Tuning an antibody against a RelE/ParE family toxin

The target is a type II toxin-antitoxin system RelE/ParE family toxin from Chloroflexota: MYQLKLTSRAQRQLDKLPAEDLGRIVAALQQLGGNPRPSGAKKLRGSIYRIRVGDWRIIYAVLDKDNLIIVGKIARRSKDTYDRMKDLF

The starting binder is an antibody Fv: VH: QVQLVQSGAEVKKPGASVKVSCKGSGYTSNLYSFHWVRQAPGQRLEWIGEIILYNGVTRYNQKFKGRVTLTVDISASTAYMELSSLRSEDTAVYYCARSYLFNYEFDIWGQGTLVTVSS VL: DVVMTQSPLSLPVTPGEPASISCRSSQSLLTELGLNFLNWYLQKPGQSPQLLIYGASNRASGVPDRFSGSGSGTDFTLKISRVEAEDVGVYYCMQDLKLPLTFGQGTKVEIK

The predicted pose of the binder on its target:
């Protein structure tokens, strides 16, 4: 079971979610703790992965040595979702 | 002003149970976890567990698993800790604390509730 | 469990002088991303704990800049550049990398 932590950016994005999307996003985040690489996950670079939840994307790092997931971004699908991966963490 | 207000002191006999409440006031989001931490006389602070206000999901310190139950009343913004099969070493001040979801930085704490277990 | 060890356990101080508190963890608190999962709390007499430092070195909101945290991995330090009378109390380090969350023994800071 992995611990899950959010960056300040991801925390602010979670705080701003529409109420209709919040439940699905929180559930998806909790499920990553038990399965950090679900079948829908896409490896982006190094330890960084993305999952989709409806129109939302969750970008996170999996730190297996620490049993830790750090969520770097929660955002709607857009061009700039991936353009600064190095700055997410 | 955001505050956590706990229920009053309790005196219990060994083998009994105690239920401590922690009512949050102020605001607005359900994106918090409530944590329970105790401090027995002369001892370290000891984390008991957490409960997510939003959905009632819990995590327990294995030391207390089987004796502690954490619950929430979302509409009242109130968390509860029930500790059963009390022993004299459970005598402590019990604190609730609040953090943002998926965070363990306890920036708001309740005033503490003294639970005394004596024969 | 991750064991947290503080020193000294008692620290008498003269107001206006610096103070330093050490915290050592039994396992590294440093992650691959360079983050350290170590927090500091102050429990003033008769009060509940209050957060001072998170992430080893970040001051919490409202905490005076005379408080600073440093260190990495297994060794961490809280410094008070000039102790004031209101700084008396028990200081605790806490790790938040692994469950269960664990605290140090505390360091009692008091005016001598």
């Amino acid at each position: 079971m992995y611990q899950l932590k959010l960056t300040s950016r991801a925390q602010r994005q979670l705080d701003k979610l529409p109420a209709e999307d919040l439940g699905r996003i929180v559930a998806a985040l909790q499920q990553l703790g038990g399965n950090p690489r679900p079948s829908g996950a896409k490896k982006l670079r190094g330890s960084i992965y993305r999952i989709r939840v409806g129109d939302w994307r969750i970008i996170y790092a999996v730190l297996d040595k620490d049993n830790l997931i750090i969520v770097g971004k929660i955002a709607r699908r857009s061009k700039d979702t991936y353009d600064r991966m190095k700055d997410l963490f | 002003q955001v505050q956590l207000v706990q229920s009053g002191a309790e005196v219990k006999k060994p083998g009994a149970s105690v239920k401590v409440s922690c009512k949050g006031s102020g605001y607005t989001s359900n994106l918090y976890s409530f944590h329970w931490v105790r401090q027995a006389p002369g001892q370290r602070l000891e984390w008991i567990g957490e409960i997510i206000l939003y959905n009632g999901v819990t995590r327990y310190n294995q030391k207390f698993k089987g004796r502690v139950t954490l619950t929430v009343d979302i509409s009242a913004s109130t968390a509860y800790m029930e500790l059963s099969s009390l022993r004299s070493e459970d005598t402590a001040v019990y604190y609730c604390a609040r953090s943002y979801l998926f965070n363990y930085e306890f920036d708001i704490w309740g005033q503490g509730t003294l639970v005394t277990v004596s024969s | 469990d991750v064991v947290m060890t503080q020193s000294p356990l008692s620290l008498p101080v003269t107001p206006g002088e610096p103070a330093s508190i050490s915290c050592r963890s039994s396992q590294s608190l440093l992650t691959e991303l360079g983050l350290n999962f170590l927090n500091w709390y102050l429990q003033k007499p008769g009060q509940s704990p209050q957060l001072l430092i998170y992430g080893a070195s970040n001051r919490a909101s409202g905490v005076p800049d005379r408080f600073s945290g440093s260190g990495s991995g297994t060794d961490f330090t809280l410094k008070i550049s000039r102790v004031e009378a209101e700084d008396v109390g028990v200081y605790y380090c806490m790790q938040d990398l692994k469950l269960p969350l664990t605290f140090g023994q505390g360091t009692k800071v008091e005016i001598k």

The site spans target strands carrying Gln3 to Leu6, Leu63, Leu68 and Ile70, helical residues between Gln11 and Gln30 and at Lys65 and Asp66, and the loop residue Phe89. Binder residues are prefixed H: (heavy) or L: (light), target residues have no prefix, and numbering is sequential along each chain. All structures and binding effects here are computed, not measured. Each mutant is made from and compared with the parent, the best design so far.

Problem: H:Leu101 in CDR-H3 rests on Val26, and L:Leu33 in CDR-L1 on Leu63, Ile70 and Phe89. What follows from H:Leu101 to Asn with L:Leu33 to Ser?

Solution: Predicted affinity decreases sharply. The complex cannot be modelled reliably, so the new contacts are unknown, but making two hydrophobic contact residues polar is a plausible cause.

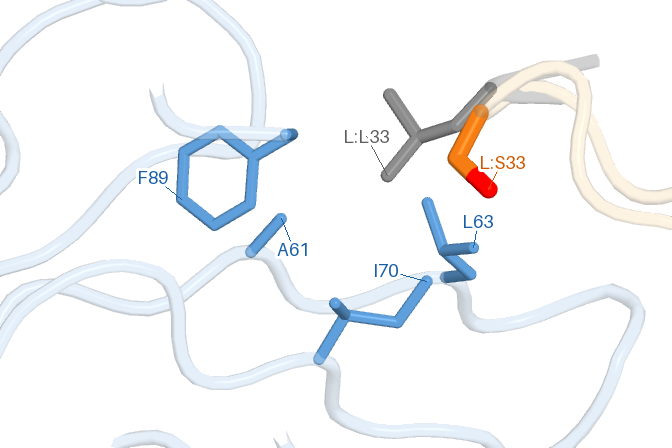
L:Leu33 to Ser, with the old side chain gray, the new one orange, and target Leu63, Ile70 and Phe89 blue. Each close-up shows one of several predicted models, with close polar atoms joined by dashes; the text counts only contacts that most of the models share.

Problem: H:Tyr54 in CDR-H2 touches Gly23 and Val26 and hydrogen-bonds to the Gly23 backbone, while H:Phe102 lies against Leu4, Leu6, Leu29 and Gln30. What about H:Tyr54 to Ile with H:Phe102 to Val?

Solution: Predicted affinity is about the same, and the parent stays. The isoleucine meets Leu22, and the valine keeps Leu4 and Leu6. New contacts from neighboring H:Tyr100 and H:Leu101 may offset the losses.

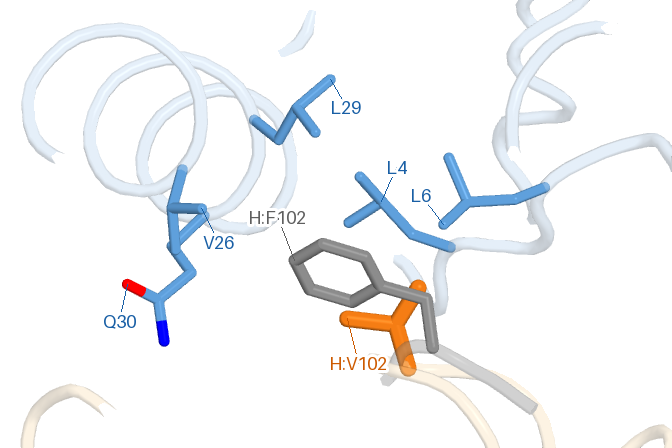
H:Phe102 to Val beside target Leu4, Leu6, Leu29 and Gln30.

Problem: L:Leu33 covers Leu63, Ile70 and Phe89, while L:Leu97 in CDR-L3 grazes Gln3, Asp66 and Leu68. How does L:Leu33 to Ile with L:Leu97 to Gln fare?

Solution: This mutant is a poorer predicted binder. The isoleucine keeps all three partners, but the glutamine leaves Leu68, and L:Glu32 now lies near Asp66. Repulsion between those acids may contribute.

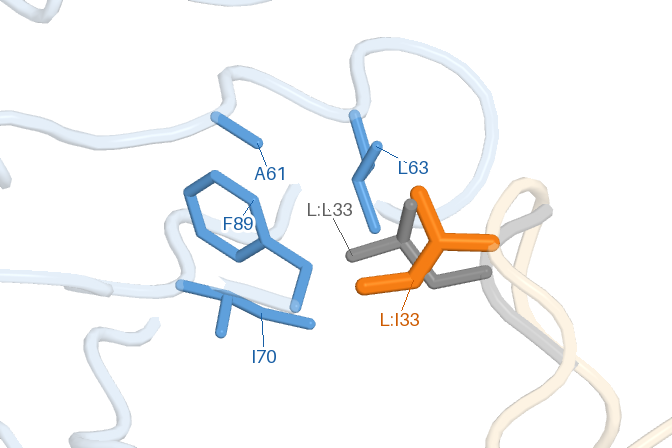
L:Leu33 to Ile beside target Leu63, Ile70 and Phe89.

Problem: Beside L:Leu33 on that hydrophobic patch, L:Leu35 just reaches Ile70. What do L:Leu33 to Glu and L:Leu35 to Gln do?

Solution: Predicted affinity decreases. The glutamate keeps Leu63 and Ile70 but loses Phe89, and the glutamine only skims Ile70 and Phe89. A nonpolar surface probably cannot repay polar groups for the water they shed.

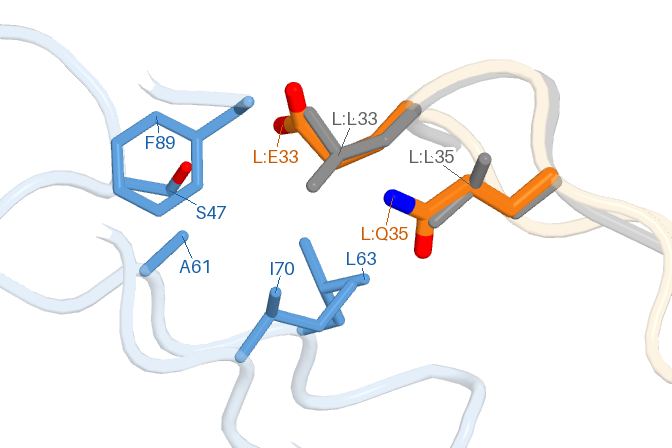
L:Leu33 to Glu and L:Leu35 to Gln near target Leu63, Ile70 and Phe89.

Problem: The ring of H:Phe102 spans Leu4, Leu6, Leu29 and Gln30. What happens with H:Phe102 to Ser alone?

Solution: Predicted affinity increases, making this the parent. The serine forms a backbone hydrogen bond with Lys5, H:Asn103 gains contact with Lys5 and a hydrogen bond to the Leu6 backbone, and H:Tyr100 reaches Leu14. A closer fit of CDR-H3 along the strand may outweigh the lost hydrophobic packing.

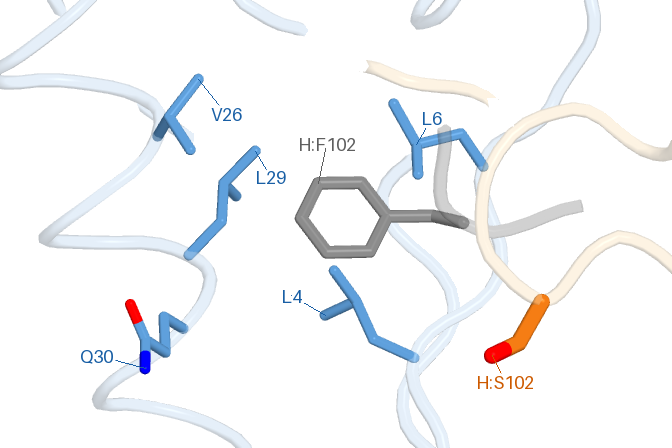
H:Phe102 to Ser beside target Leu4, Leu6, Leu29 and Gln30.

Problem: H:Ile52 has no lasting target contact, and H:Tyr104 now only brushes Gln3 and Lys5. What comes of H:Ile52 to Leu with H:Tyr104 to Ser?

Solution: The mutant is a better predicted binder, and both changes carry forward. The leucine grazes Gln30, H:Ser104 hydrogen-bonds to Lys5, and H:Ser102 trades its Lys5 bond for one to the Leu4 backbone. The smaller residue may fit better beside Lys5, though neither change is isolated.

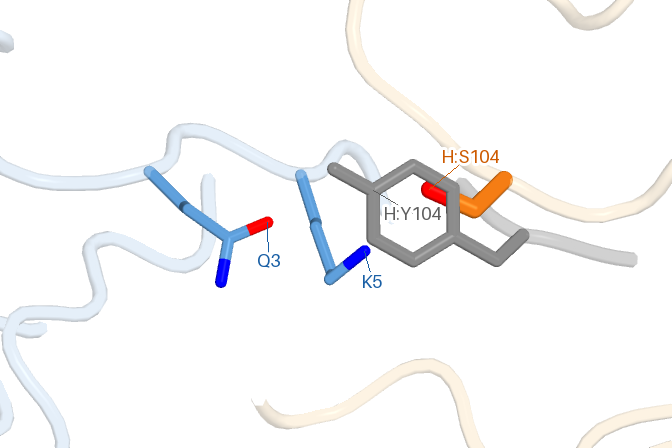
H:Tyr104 to Ser near target Gln3 and Lys5.

Problem: H:Asn55 hydrogen-bonds to Gln30, and L:Phe37 contacts Lys5, Leu68 and Ile70. How does H:Asn55 to Val with L:Phe37 to Tyr compare?

Solution: Predicted affinity hardly moves, so the parent stays. The valine rests on Gln30, and the tyrosine keeps Lys5 and Ile70. The hydrogen bonds from H:Asn55 and H:Ser104 both go, suggesting that neither is essential.

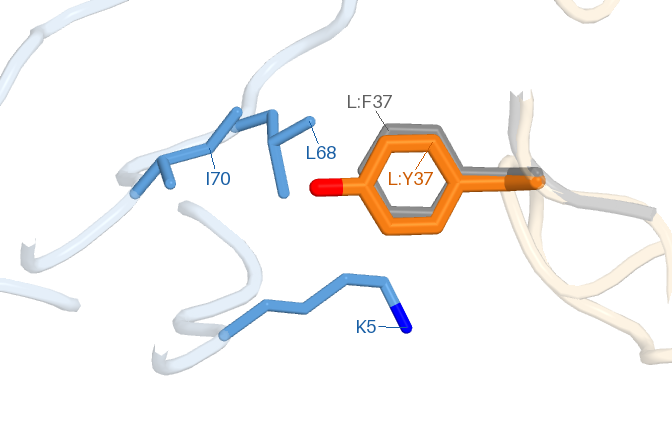
L:Phe37 to Tyr beside target Lys5, Leu68 and Ile70.

Problem: H:Tyr54 touches Val26, while H:Tyr100 lies against Leu6, Gln11, Leu14 and Asp15 and hydrogen-bonds to Asp15. What about H:Tyr54 to Phe with H:Tyr100 to His?

Solution: This is a comparable predicted binder and is not kept. The phenylalanine covers Leu22, Gly23 and Val26, and the histidine retains Gln11 and the Asp15 bond. Each ring seems an adequate substitute.

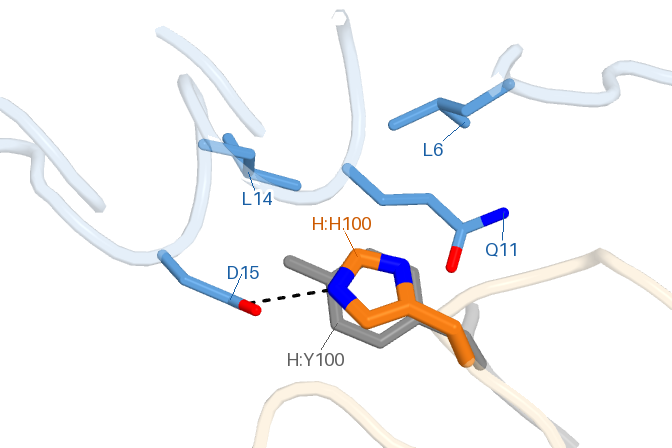
H:Tyr100 to His near target Leu6, Gln11, Leu14 and Asp15.

Problem: H:Leu31 in CDR-H1 sits on Leu14 and Leu22, and L:Phe37 on Lys5, Leu68 and Ile70. What follows from H:Leu31 to Phe with L:Phe37 to Met?

Solution: Predicted affinity decreases. The new phenylalanine adds Asp15, but the methionine keeps only Lys5. H:Tyr100 also leaves Leu14, and L:Lys98 loses its salt bridge to Asp66. These losses probably outweigh the gains.

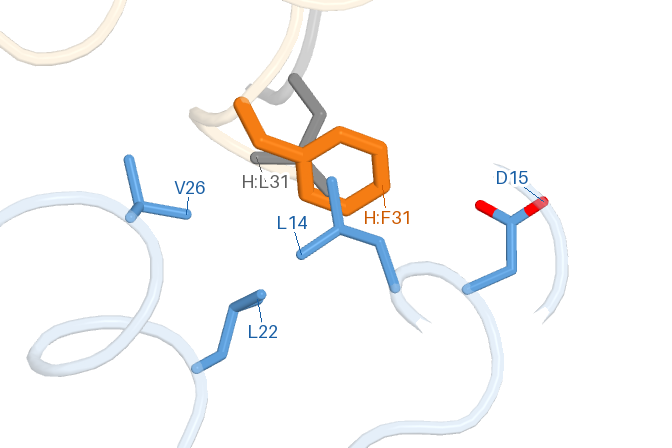
H:Leu31 to Phe beside target Leu14, Asp15 and Leu22.

Problem: H:Asn55 hydrogen-bonds to Gln30, and H:Ser104 to Lys5. What do H:Asn55 to His and H:Ser104 to Tyr do?

Solution: They give a poorer predicted binder. The histidine still bonds to Gln30, while the tyrosine bonds to Gln3 instead of Lys5 and H:Ser102 switches from Leu4 back to Lys5. The bulky tyrosine may reposition the loop, though the histidine could share the blame.

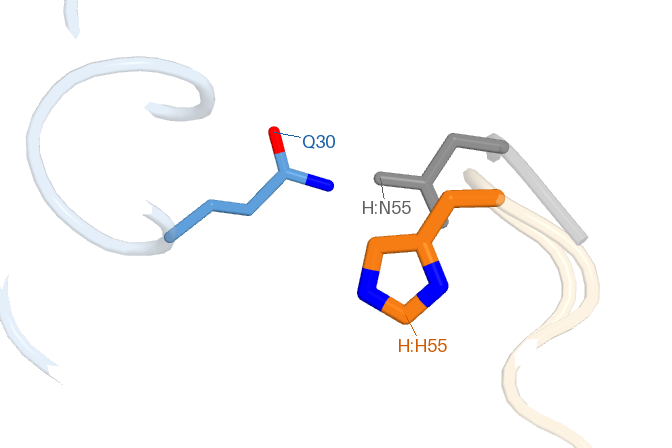
H:Asn55 to His beside target Gln30.

Problem: H:Tyr100 touches Leu6, Gln11 and Leu14 and bonds to Asp15. What does H:Tyr100 to His do by itself?

Solution: Predicted affinity is essentially unchanged, and tyrosine stays. Histidine gives up Leu6 but keeps the rest, so a smaller ring that can donate a hydrogen bond appears sufficient.

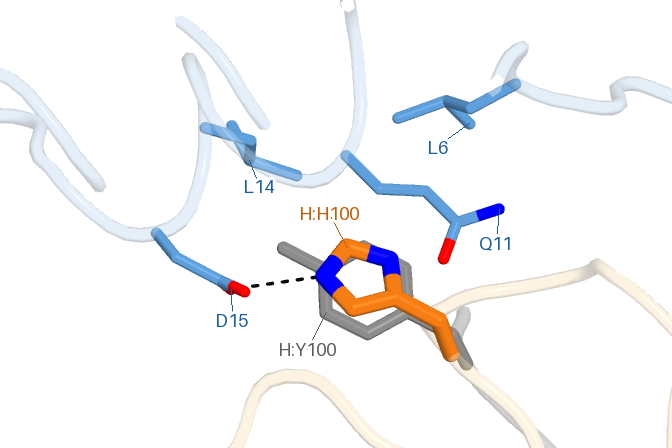
H:Tyr100 to His among target Leu6, Gln11, Leu14 and Asp15.

Problem: H:Asn103 lies against Lys5 and hydrogen-bonds to the Leu6 backbone, while L:Asp96 makes a backbone hydrogen bond with Lys5. How does H:Asn103 to Asp with L:Asp96 to Glu fare?

Solution: It is a much poorer predicted binder. Both new acids form salt bridges with Lys5, but the Leu6 bond, the H:Ser104 bond and the L:Lys98 salt bridge disappear. Aspartate lacks asparagine's side-chain hydrogen-bond donor, and crowding two acids around one lysine may add to the cost.

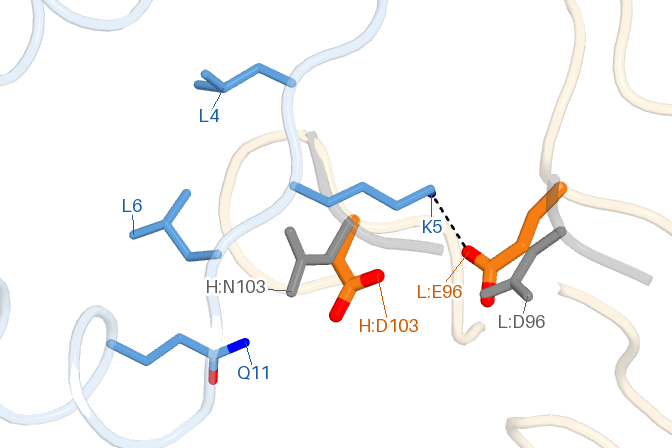
H:Asn103 to Asp and L:Asp96 to Glu near target Lys5 and Leu6.

Problem: H:Tyr54 contacts Val26, and H:Asn103 holds Lys5 and the Leu6 backbone. What comes of H:Tyr54 to Ser with H:Asn103 to Trp?

Solution: Predicted affinity decreases greatly. The serine leaves Val26 and bonds to Gln30. The tryptophan lies on Lys5 and Leu6 without the backbone bond, and H:Ser104 releases Lys5. Losing the strand bond, the ring on the helix, or both may be responsible.

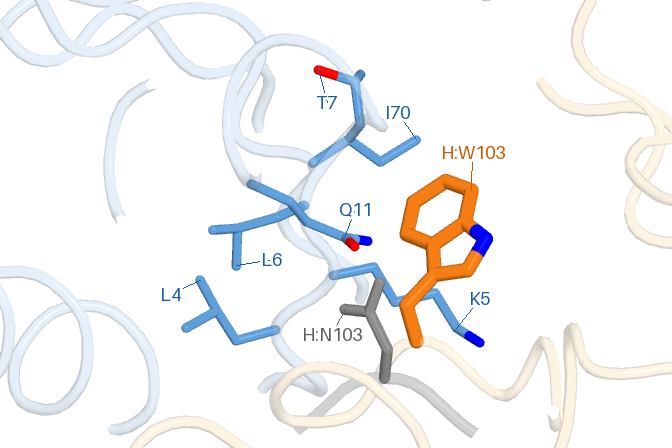
H:Asn103 to Trp beside target Leu4, Lys5 and Leu6.

Problem: H:Ser102 hydrogen-bonds to the Leu4 backbone, and L:Leu35 skims Ile70 and Phe89. What about H:Ser102 to Phe with L:Leu35 to Trp?

Solution: Predicted affinity increases, and this mutant becomes the parent. The phenylalanine again covers Leu4, Leu6, Leu29 and Gln30, and the tryptophan rests on Phe89. H:Tyr54 regains its Gly23 bond, and H:Leu101 returns to Val26. More buried nonpolar surface probably helps, but serine beats phenylalanine in an earlier parent, so the restored ring need not be the cause.

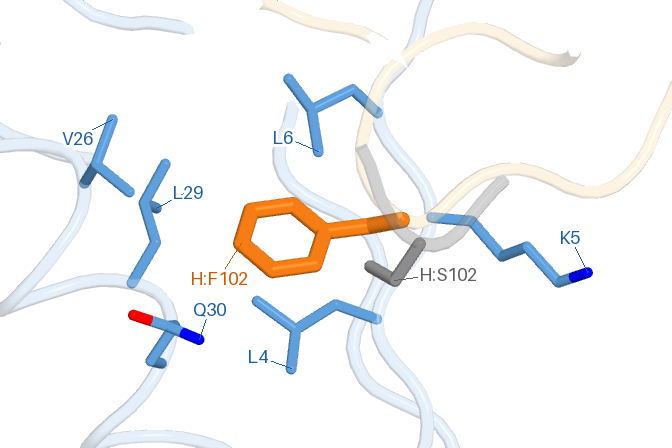
H:Ser102 to Phe among target Leu4, Leu6, Leu29 and Gln30.

Problem: L:Lys98 forms a salt bridge with Asp66. What happens with L:Lys98 to Arg?

Solution: Predicted affinity holds roughly steady, and lysine stays. Arginine makes the same bridge, so either positive side chain seems to serve.

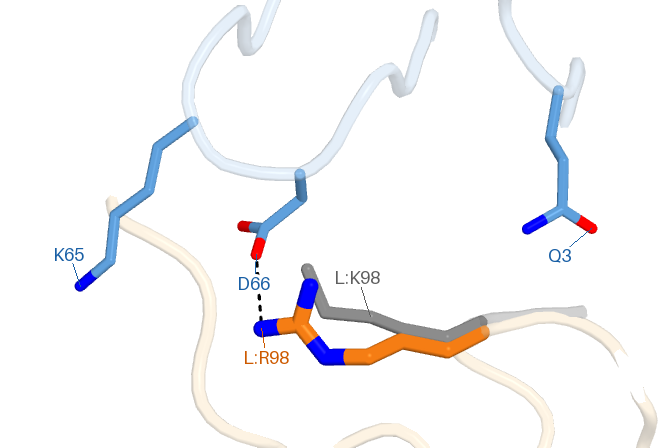
L:Lys98 to Arg near target Gln3, Lys65 and Asp66.

Problem: L:Glu32 leans on Leu63, while L:Leu97 touches Asp66 and bonds through its backbone to Gln3. How does L:Glu32 to Asp with L:Leu97 to Val compare?

Solution: It is a similar predicted binder and is not kept. The aspartate trades Leu63 for a salt bridge with Lys65, perhaps an even exchange, and the valine preserves both contacts.

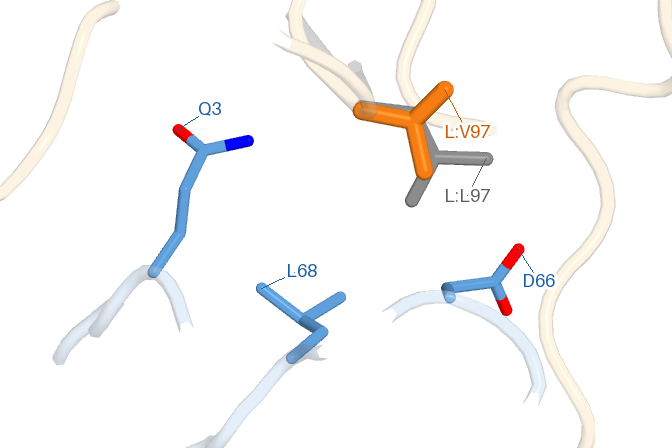
L:Leu97 to Val near target Gln3, Asp66 and Leu68.

Problem: With L:Glu32 still against Leu63, what does L:Glu32 to Ser do?

Solution: Predicted affinity barely changes, and the parent stays. The serine only grazes Leu63 and Asp66, and the L:Lys98 salt bridge is lost, suggesting that neither the glutamate nor that bridge contributes much.

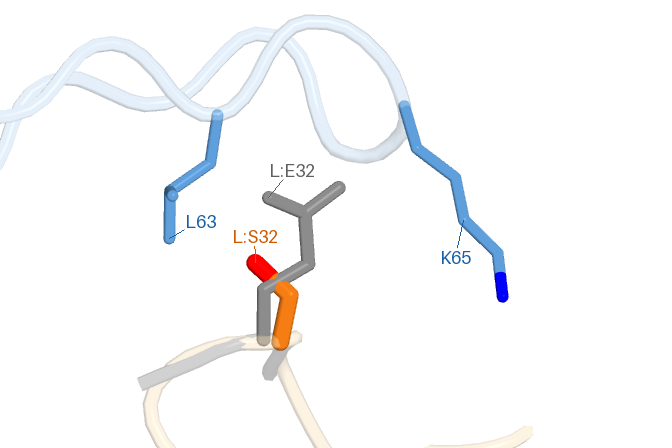
L:Glu32 to Ser near target Leu63 and Lys65.

Problem: H:Leu52 and H:Val57 each brush Gln30. What follows from H:Leu52 to Gln with H:Val57 to Ser?

Solution: Predicted affinity is about level, and neither change is kept. The serine remains peripheral, while the glutamine bonds to Gln30 as H:Asn55 lets go, so one hydrogen bond apparently replaces another.

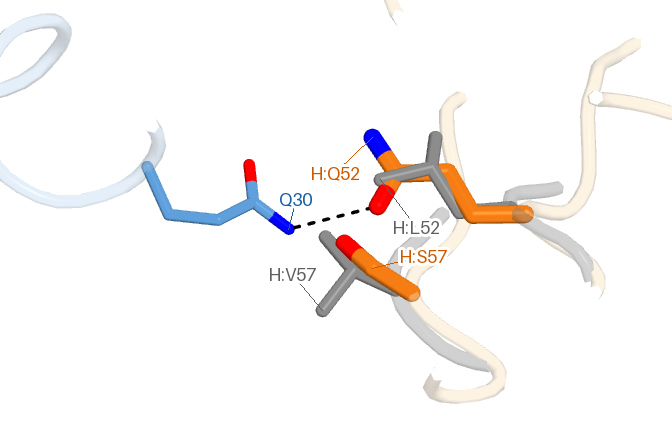
H:Leu52 to Gln and H:Val57 to Ser beside target Gln30.

The best design overall carries H:Ile52 to Leu, H:Tyr104 to Ser and L:Leu35 to Trp. It has a confidently modelled interface and is a far better predicted binder than the start: VH: QVQLVQSGAEVKKPGASVKVSCKGSGYTSNLYSFHWVRQAPGQRLEWIGEILLYNGVTRYNQKFKGRVTLTVDISASTAYMELSSLRSEDTAVYYCARSYLFNSEFDIWGQGTLVTVSS VL: DVVMTQSPLSLPVTPGEPASISCRSSQSLLTELGWNFLNWYLQKPGQSPQLLIYGASNRASGVPDRFSGSGSGTDFTLKISRVEAEDVGVYYCMQDLKLPLTFGQGTKVEIK

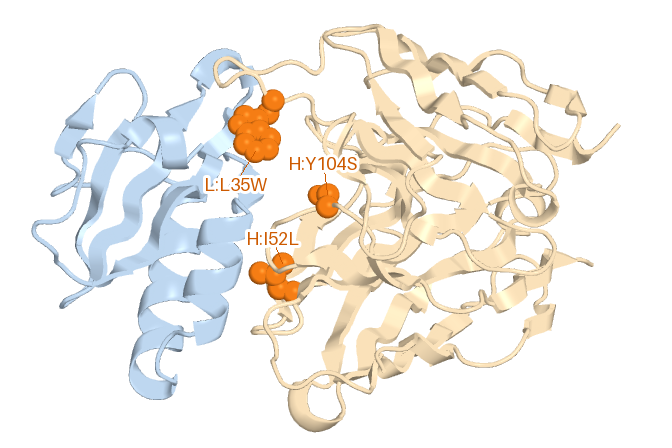
The final complex, with the target pale blue, the binder pale orange and side chains that differ from the start as orange spheres.

The predictions favor a binder that pairs polar contacts along the target's Gln3 to Leu6 strand with hydrophobic cover on either side. At the strand, they favor asparagine at H:103 for the Leu6 backbone, and a small serine at H:104, aspartate at L:96 and an aromatic ring at L:37 around Lys5. Over Leu63, Ile70 and Phe89, they favor leucine at L:33 with tryptophan at L:35. Toward the helices, they favor leucines at H:31 and H:101, a large hydrophobic side chain at H:54 and a hydrogen-bonding ring at H:100. H:102 can either pack as phenylalanine or hydrogen-bond as serine. Most of these preferences are inferred from paired changes.

L:32, L:98 and the residues around Gln30 tolerate some variation. The predictions argue against polar replacements at L:33 and H:101, an acid or bulky ring at H:103, and giving up hydrogen bonds to the strand for extra salt bridges with Lys5.